How can one binder satisfy an exposed strand edge, a hydrophobic helix face and a loop bearing charged side chains? That is the problem posed by this site on an Arm DNA-binding domain-containing protein from Sphingomonadaceae.

Target sequence: MLGIVGNLSATTLRGPLAKGRYHDGDGLFLSVTSKGARSWICRVQKNGRRRDIGIDSAKKITLSQARQRAAEIRTLVEAGIDPVLHRKRA

Starting nanobody (VHH): EVQLVESGGGLVQPGGSLRLSCTASGMIHRINAMGWYRQAPGNQRELAATIISDGRTYYADSVKGRFTISRDKNTVYLQMNSLKPEDTAVYYCHLLDYITEDFARFYWGQGTQVTVSS

This is the structural model for those sequences.
Amino acid sequence: MLGIVGNLSATTLRGPLAKGRYHDGDGLFLSVTSKGARSWICRVQKNGRRRDIGIDSAKKITLSQARQRAAEIRTLVEAGIDPVLHRKRA
Amino acid sequence: EVQLVESGGGLVQPGGSLRLSCTASGMIHRINAMGWYRQAPGNQRELAATIISDGRTYYADSVKGRFTISRDKNTVYLQMNSLKPEDTAVYYCHLLDYITEDFARFYWGQGTQVTVSS
Repeated sequence: MLGIVGNLSATTLRGPLAKGRYHDGDGLFLSVTSKGARSWICRVQKNGRRRDIGIDSAKKITLSQARQRAAEIRTLVEAGIDPVLHRKRA
Repeated sequence: EVQLVESGGGLVQPGGSLRLSCTASGMIHRINAMGWYRQAPGNQRELAATIISDGRTYYADSVKGRFTISRDKNTVYLQMNSLKPEDTAVYYCHLLDYITEDFARFYWGQGTQVTVSS
């Protein structure tokens, strides 16, 4: 069973969570293992291909920090795929 | 587990130069990109420069022509010339490590301060 899809909150994160992936938006997920370990993941997609990028443990960084880091990662991934050609297609 | 250790920051006068280095250690699978974000007080982190595994480089417009990025295995370097007060920031090394076809891991270092002031 997949986790809850939608916006996360600090209140939700303080409570118990079953194993699964929980969407926050813009590709950010909280991943919860069967042993209860929680980590932030950023899913990126380009040209029909998806890649999950691990950010950090939810013990180390907050939801707000995870959102900022996901945005930083998306910028890097787009730069690595040739952002000049991407922008010229607009 | 991977760790990134930056060095080479410091205080320099406008027009001066600094060379940053960052070494990645631990269980690294396949480096896709290494480089530098920077964060000035009150701002969000911005990507300053990165070098990709195929040799391509990226530079923010604000540093083009003044900064040069290079990599030797697990160590990335940033040569910063013609420094301006606007370059004052904490510089964070980053690593994008490809674990499998569908999963990668992104790492940041703890940062090194660069201050450009008279």

All structures and effects described here come from computation, not experiment. Numbering is sequential along each chain, and mutations always refer to the binder.

At the start, binder CDR3 residues Asp102, Ala104 and Phe106 pair backbone to backbone with the target strand at Asp52 and Gly54. Binder Tyr37, Leu47 and Trp108 lie against the target helix.

In round 1, what do p.Asp54Phe and p.Arg105Met do?

Result: Predicted affinity increases greatly, and both are carried forward. In CDR3, Arg105 only grazes target Ile53 and Gly54, whereas Met105 settles against Gly54, perhaps because an uncharged chain suits this spot. CDR2 position 54 has no stable contact before or after, and neither mutation can be credited alone.

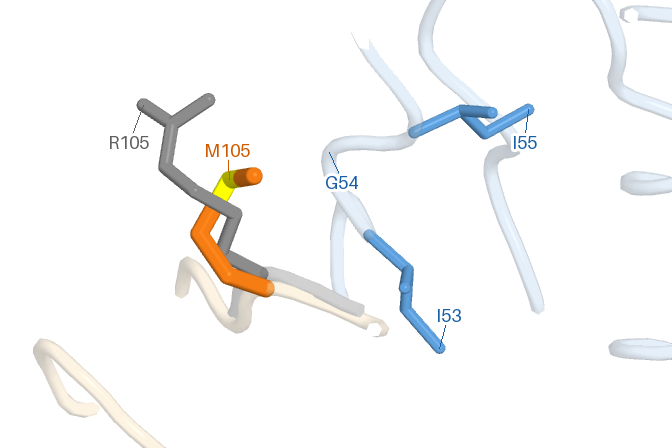
p.Arg105Met near target Ile53, Gly54 and Ile55, with the old side chain gray, the new one orange and target residues blue. These views use one predicted model apiece and draw its polar contacts as dashes; only those that persist from model to model count as bonds in the text.

In round 2, how do p.Ala33Trp, p.Tyr98Glu and p.Glu101Asp fare?

Result: The variant is predicted to bind worse than the best design so far. In CDR1, Ala33 skims target Ile81, while Trp33 meets Leu76, Ile81 and Pro83. In CDR3, Glu98 trades tyrosine's contacts with target Arg51, Asp82 and Leu85 for salt bridges to Arg51 and Arg87, and Asp101 also pairs with that Arg87. These plausible contacts do not explain the loss.

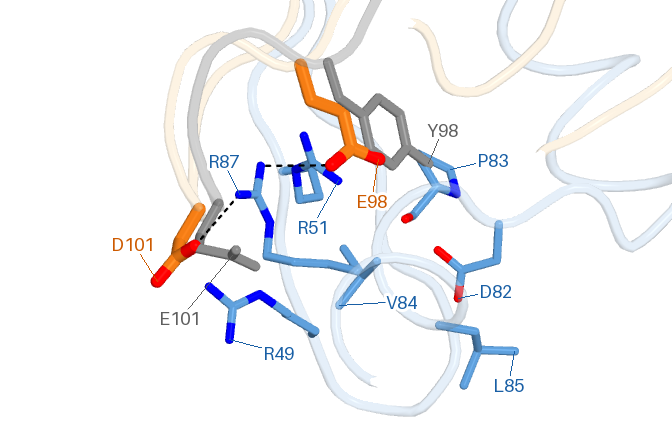
p.Tyr98Glu and p.Glu101Asp near target Arg51, Leu85 and Arg87.

In round 3, what follows from p.Leu96Tyr, p.Tyr98Thr and p.Ala104Ile?

Result: They are predicted to weaken binding severely, and the complex cannot be modelled reliably. Binder Leu96 normally rests on target Ile53, Tyr98 on Arg51 and Leu85, and Ala104 bonds to the strand. Larger side chains at 96 and 104 may crowd this pairing.

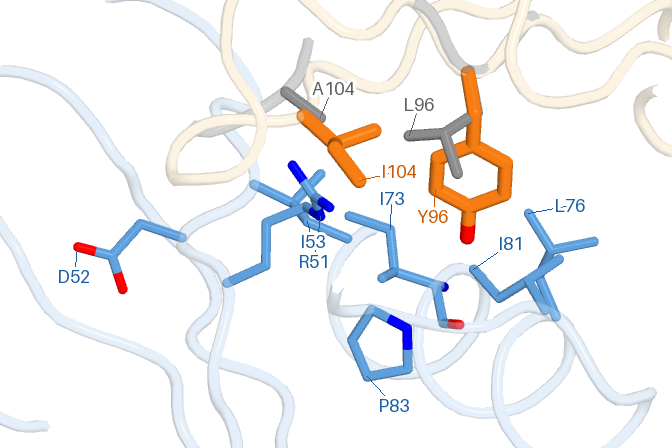
p.Ala104Ile and p.Leu96Tyr, overlaid on the earlier pose, near target Arg51, Asp52 and Ile53.

In round 4, what happens with p.His29Tyr and p.Ala33Trp in CDR1?

Result: Predicted affinity decreases sharply. Neither residue at 29 holds a contact, and Trp33 again reaches target Leu76, Ile81 and Pro83. Its bulk may carry a cost that the added packing does not repay.

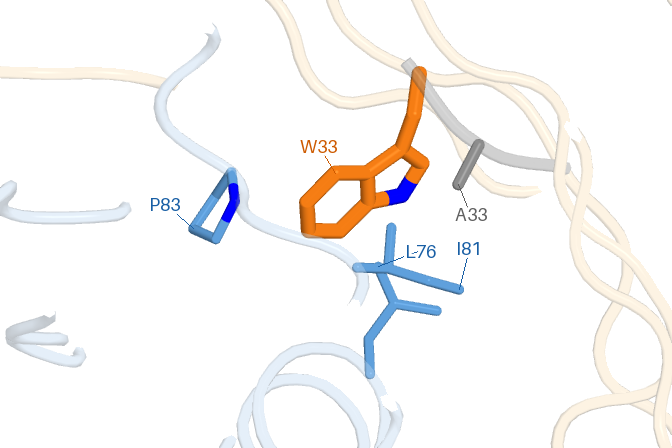
p.Ala33Trp near target Leu76, Ile81 and Pro83.

In round 5, how does p.Ala33Trp fare with p.Glu101Asp?

Result: The pair is predicted to bind worse. Trp33 packs as before, while Asp101 keeps the backbone hydrogen bond to target Arg51 and adds contact with Leu85. The recurring tryptophan is the likelier burden, though it is not tested alone.

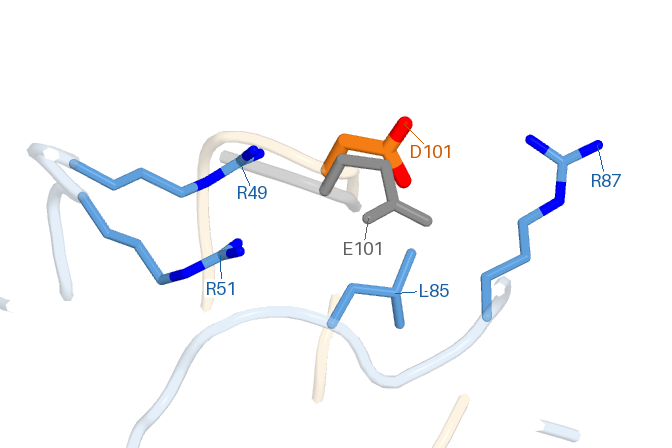
p.Glu101Asp near target Arg51, Leu85 and Arg87.

In round 6, what do p.Arg30His and p.Phe106Gln do?

Result: They are predicted to weaken binding greatly. CDR1 position 30 loses a faint contact with target Leu85. Gln106 keeps the backbone bond to target Gly54 but leaves Leu76, and binder Trp108 loses its hold on target Glu72 and Ile73. A polar amide probably suits this hydrophobic patch poorly.

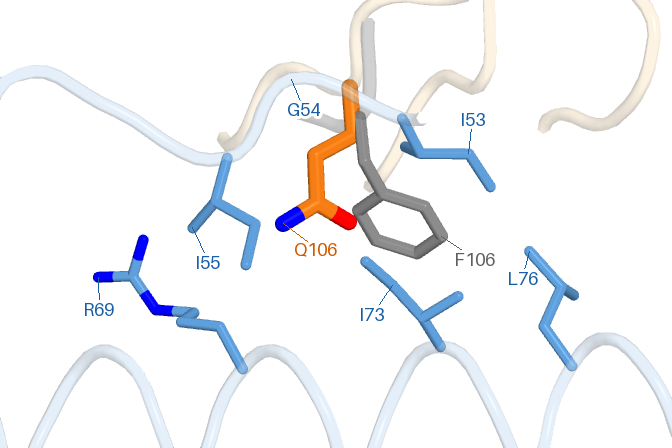
p.Phe106Gln near target Ile53, Ile73 and Leu76.

In round 7, what comes of p.Phe103Gln and p.Phe106Glu?

Result: The variant is predicted to bind far worse, with no dependable placement on the target. It removes the CDR3 rings that cover target Asp52 and Gly54 (Phe103) and Ile53, Ile73 and Leu76 (Phe106). Burying a charge at 106 is likely costly.

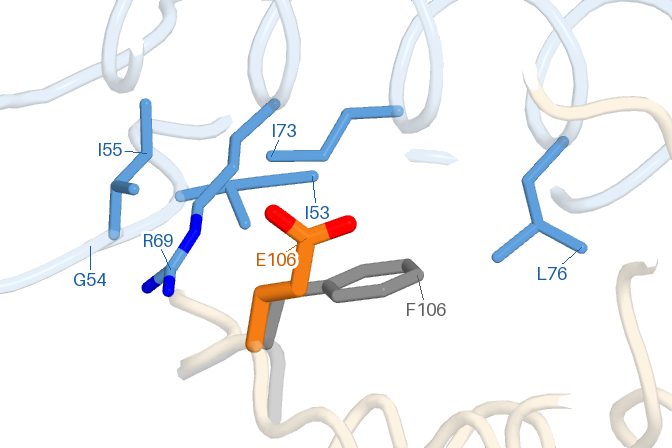
p.Phe106Glu, overlaid on the earlier pose, near target Ile53, Ile73 and Leu76.

In round 8, how do p.Ile52Asp, p.Tyr98Glu and p.Glu101Asp fare?

Result: They are predicted to strengthen binding, and all three are carried forward. CDR2 position 52 shifts from target Ile81 to Leu85. Glu98 forms a salt bridge with target Arg51 and hydrogen bonds to His86 and the backbone of Leu85 and His86. Asp101 adds a backbone hydrogen bond to target Arg87, and binder Arg30 and Asn32 also engage this loop.

Acids plausibly suit these basic surroundings. The same CDR3 pair appears in round 2, so the different outcome may reflect keeping Ala33, adding binder Asp52, or both.

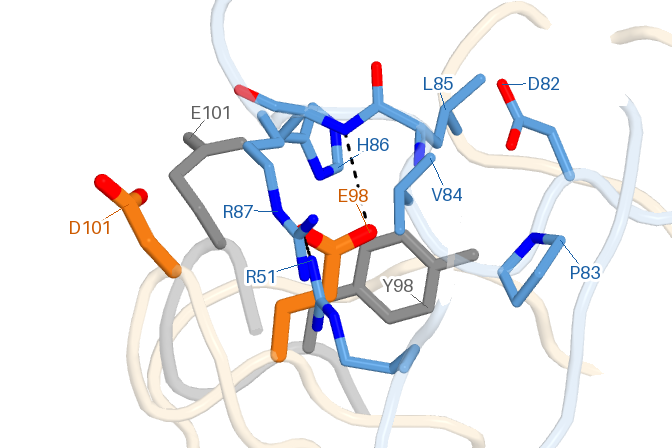
p.Tyr98Glu and p.Glu101Asp near target Arg51, Leu85, His86 and Arg87.

In round 9, what happens with p.Thr50Gln and p.Arg56Lys in CDR2?

Result: Predicted affinity decreases steeply from the new best design. Thr50 touches target Leu76 and Ile81, but Gln50 retains only Ile81. Position 56 stays marginal, so the longer polar chain at 50 may be the poorer fit.

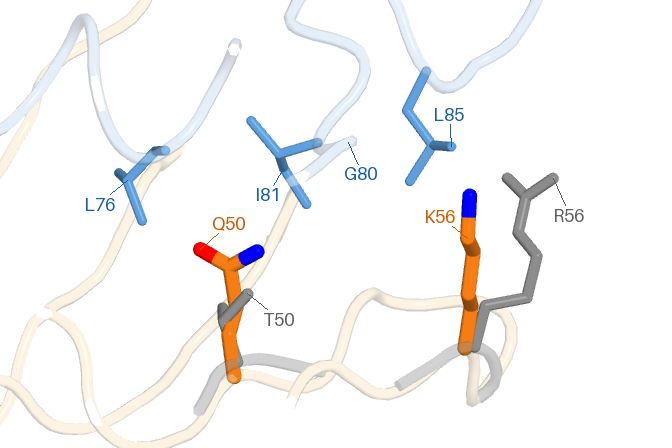
p.Thr50Gln and p.Arg56Lys near target Leu76, Gly80, Ile81 and Leu85.

In round 10, what follows from p.Arg30Leu, p.Tyr58Trp and p.Phe103His?

Result: This design is predicted to bind worse. Leu30 only brushes target His86, where arginine packs. In CDR2, Trp58 keeps target Ala79 but loses Ile81 and Gly80, including a hydrogen bond to the glycine backbone. His103 loses target Gly54. Any of these losses could contribute.

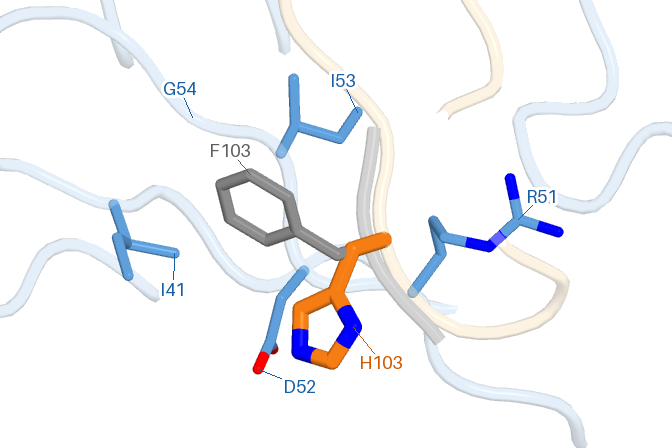
p.Phe103His near target Asp52, Ile53 and Gly54.

In round 11, what do p.Leu96Pro and p.Phe106Leu do?

Result: They are predicted to weaken binding drastically, and no trustworthy arrangement emerges. Proline may distort CDR3 where Leu96 meets target Ile53, and leucine may fill the space beside target Ile73 and Leu76 less well than a ring.

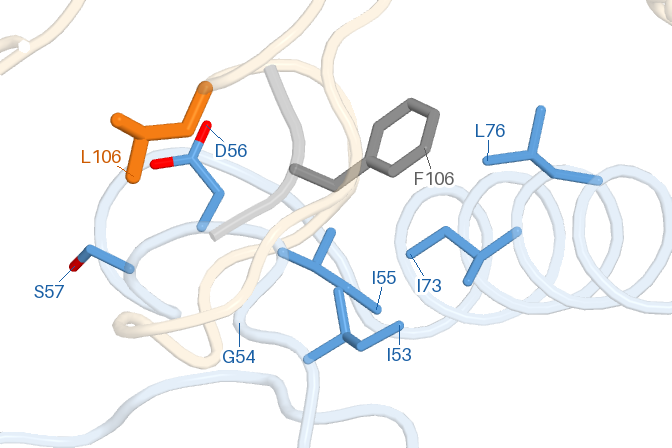
p.Phe106Leu, overlaid on the earlier pose, near target Gly54, Ile73 and Leu76.

In round 12, what comes of p.Asn32Gln, p.Phe54His and p.Asp102Ala?

Result: Predicted affinity decreases. The longer Gln32 loses a hydrogen bond to the target Asp82 backbone, and His54 barely reaches target Leu85, against which Phe54 now rests. Ala102 preserves strand pairing but cannot form aspartate's salt bridge with target Arg87.

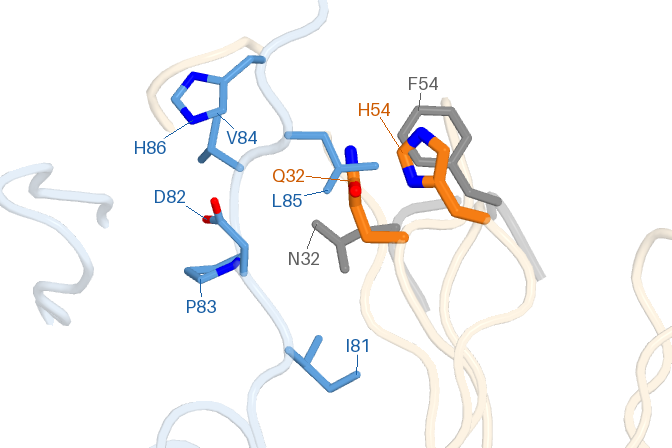
p.Asn32Gln and p.Phe54His near target Asp82, Leu85 and His86.

In round 13, how do p.Thr100Ile and p.Phe106Trp fare?

Result: The variant is predicted to bind worse. Position 100 loses a glancing contact with target Arg51. Trp106 reproduces phenylalanine's contacts, but binder Trp108 shifts its packing from target Ile73 to Glu72, suggesting that the larger ring crowds its neighbour.

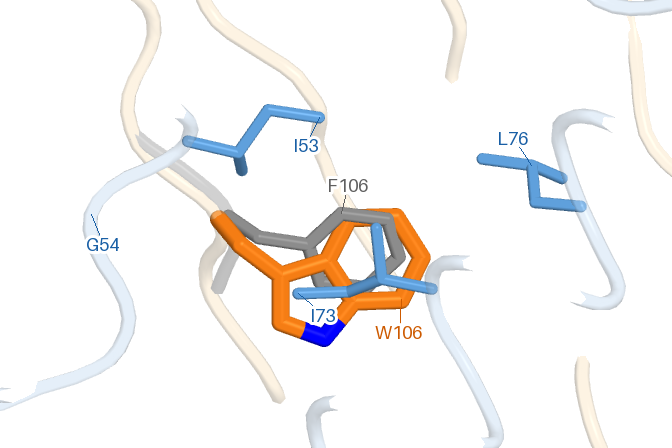
p.Phe106Trp near target Gly54, Ile73 and Leu76.

In round 14, what happens with p.Arg30Asp and p.Asn32Tyr?

Result: A large decrease in affinity is predicted. Asp30 lets go of target His86. Tyr32 lies against target Pro83 and His86 but gives up the Asp82 hydrogen bond, and binder Glu98 loses its bond to target Leu85. New packing seems a poor substitute for this polar network.

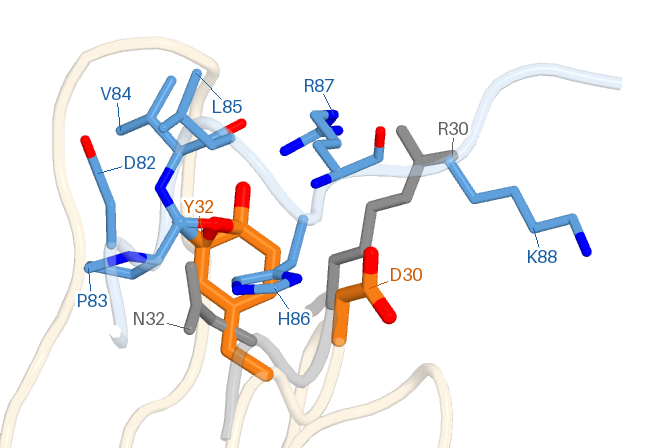
p.Asn32Tyr and p.Arg30Asp near target Asp82, Pro83, Leu85 and His86.

In round 15, what follows from p.Tyr58Met, p.Glu98Asp and p.Thr100Tyr?

Result: They are predicted to weaken binding greatly. Met58 keeps tyrosine's packing but not its hydrogen bond to target Gly80. Asp98 still pairs with target Arg51, yet loses the bonds to Leu85 and His86, probably because it is shorter. A new backbone bond from Tyr100 to target Arg51 does not compensate.

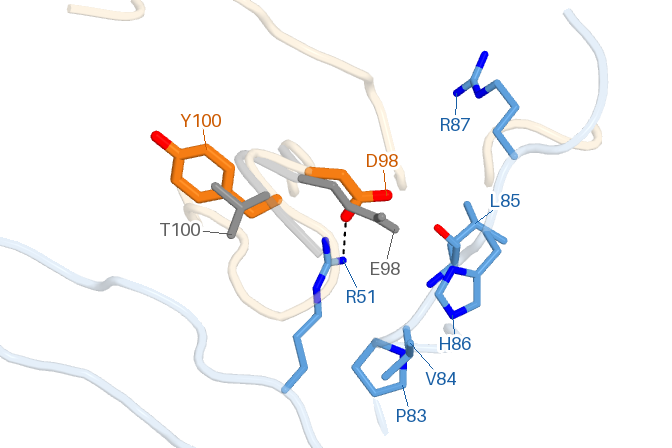
p.Glu98Asp and p.Thr100Tyr near target Arg51, Leu85 and His86.

In round 16, what do p.Ala33Leu, p.Asp102Thr and p.Ala104Val do?

Result: The design is predicted to bind much worse. Leu33 only grazes target Ile81, where alanine packs, and Thr102 loses the salt bridge to target Arg87. Val104 keeps strand pairing and meets target Ile53, but binder Thr50 and His94 come off target Leu76. Added bulk may push the surfaces apart.

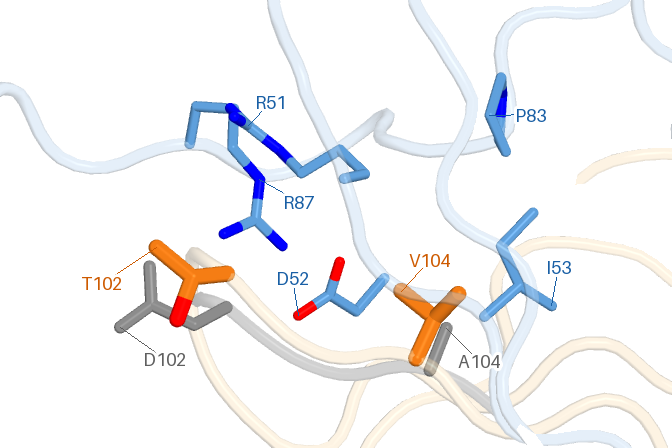
p.Ala104Val and p.Asp102Thr near target Asp52, Ile53 and Arg87.

The best design overall is that of round 8, carrying p.Ile52Asp, p.Asp54Phe, p.Tyr98Glu, p.Glu101Asp and p.Arg105Met. It is predicted to bind far better than the start.

Final sequence: EVQLVESGGGLVQPGGSLRLSCTASGMIHRINAMGWYRQAPGNQRELAATIDSFGRTYYADSVKGRFTISRDKNTVYLQMNSLKPEDTAVYYCHLLDEITDDFAMFYWGQGTQVTVSS

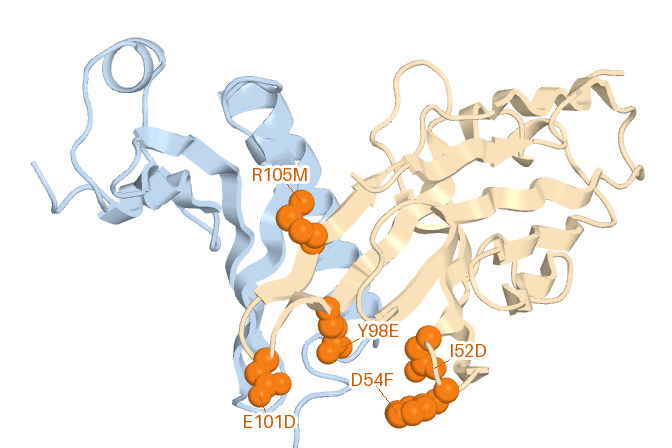
The final complex, with the target pale blue, the binder pale orange and side chains that differ from the start as orange spheres.

The predictions favor a binder whose residues 102, 104 and 106 pair with the target strand, with Phe103 and Met105 over target Gly54. Against the target helix and adjoining Ile81, they favor binder Phe106 and Trp108, a compact Thr50, and a Tyr58 that both packs and hydrogen bonds. Around target Arg51 and the loop from Asp82 to Arg87, they favor a long acid at binder position 98 and short acids at 101 and 102, supported by binder Arg30, Asn32, Asp52 and Phe54.

Because the mutations come in groups, each preference is an inference. The predictions argue against extra bulk at binder positions 33, 50 and 104, tyrosine or proline at 96, and polar, smaller or larger replacements for Phe106.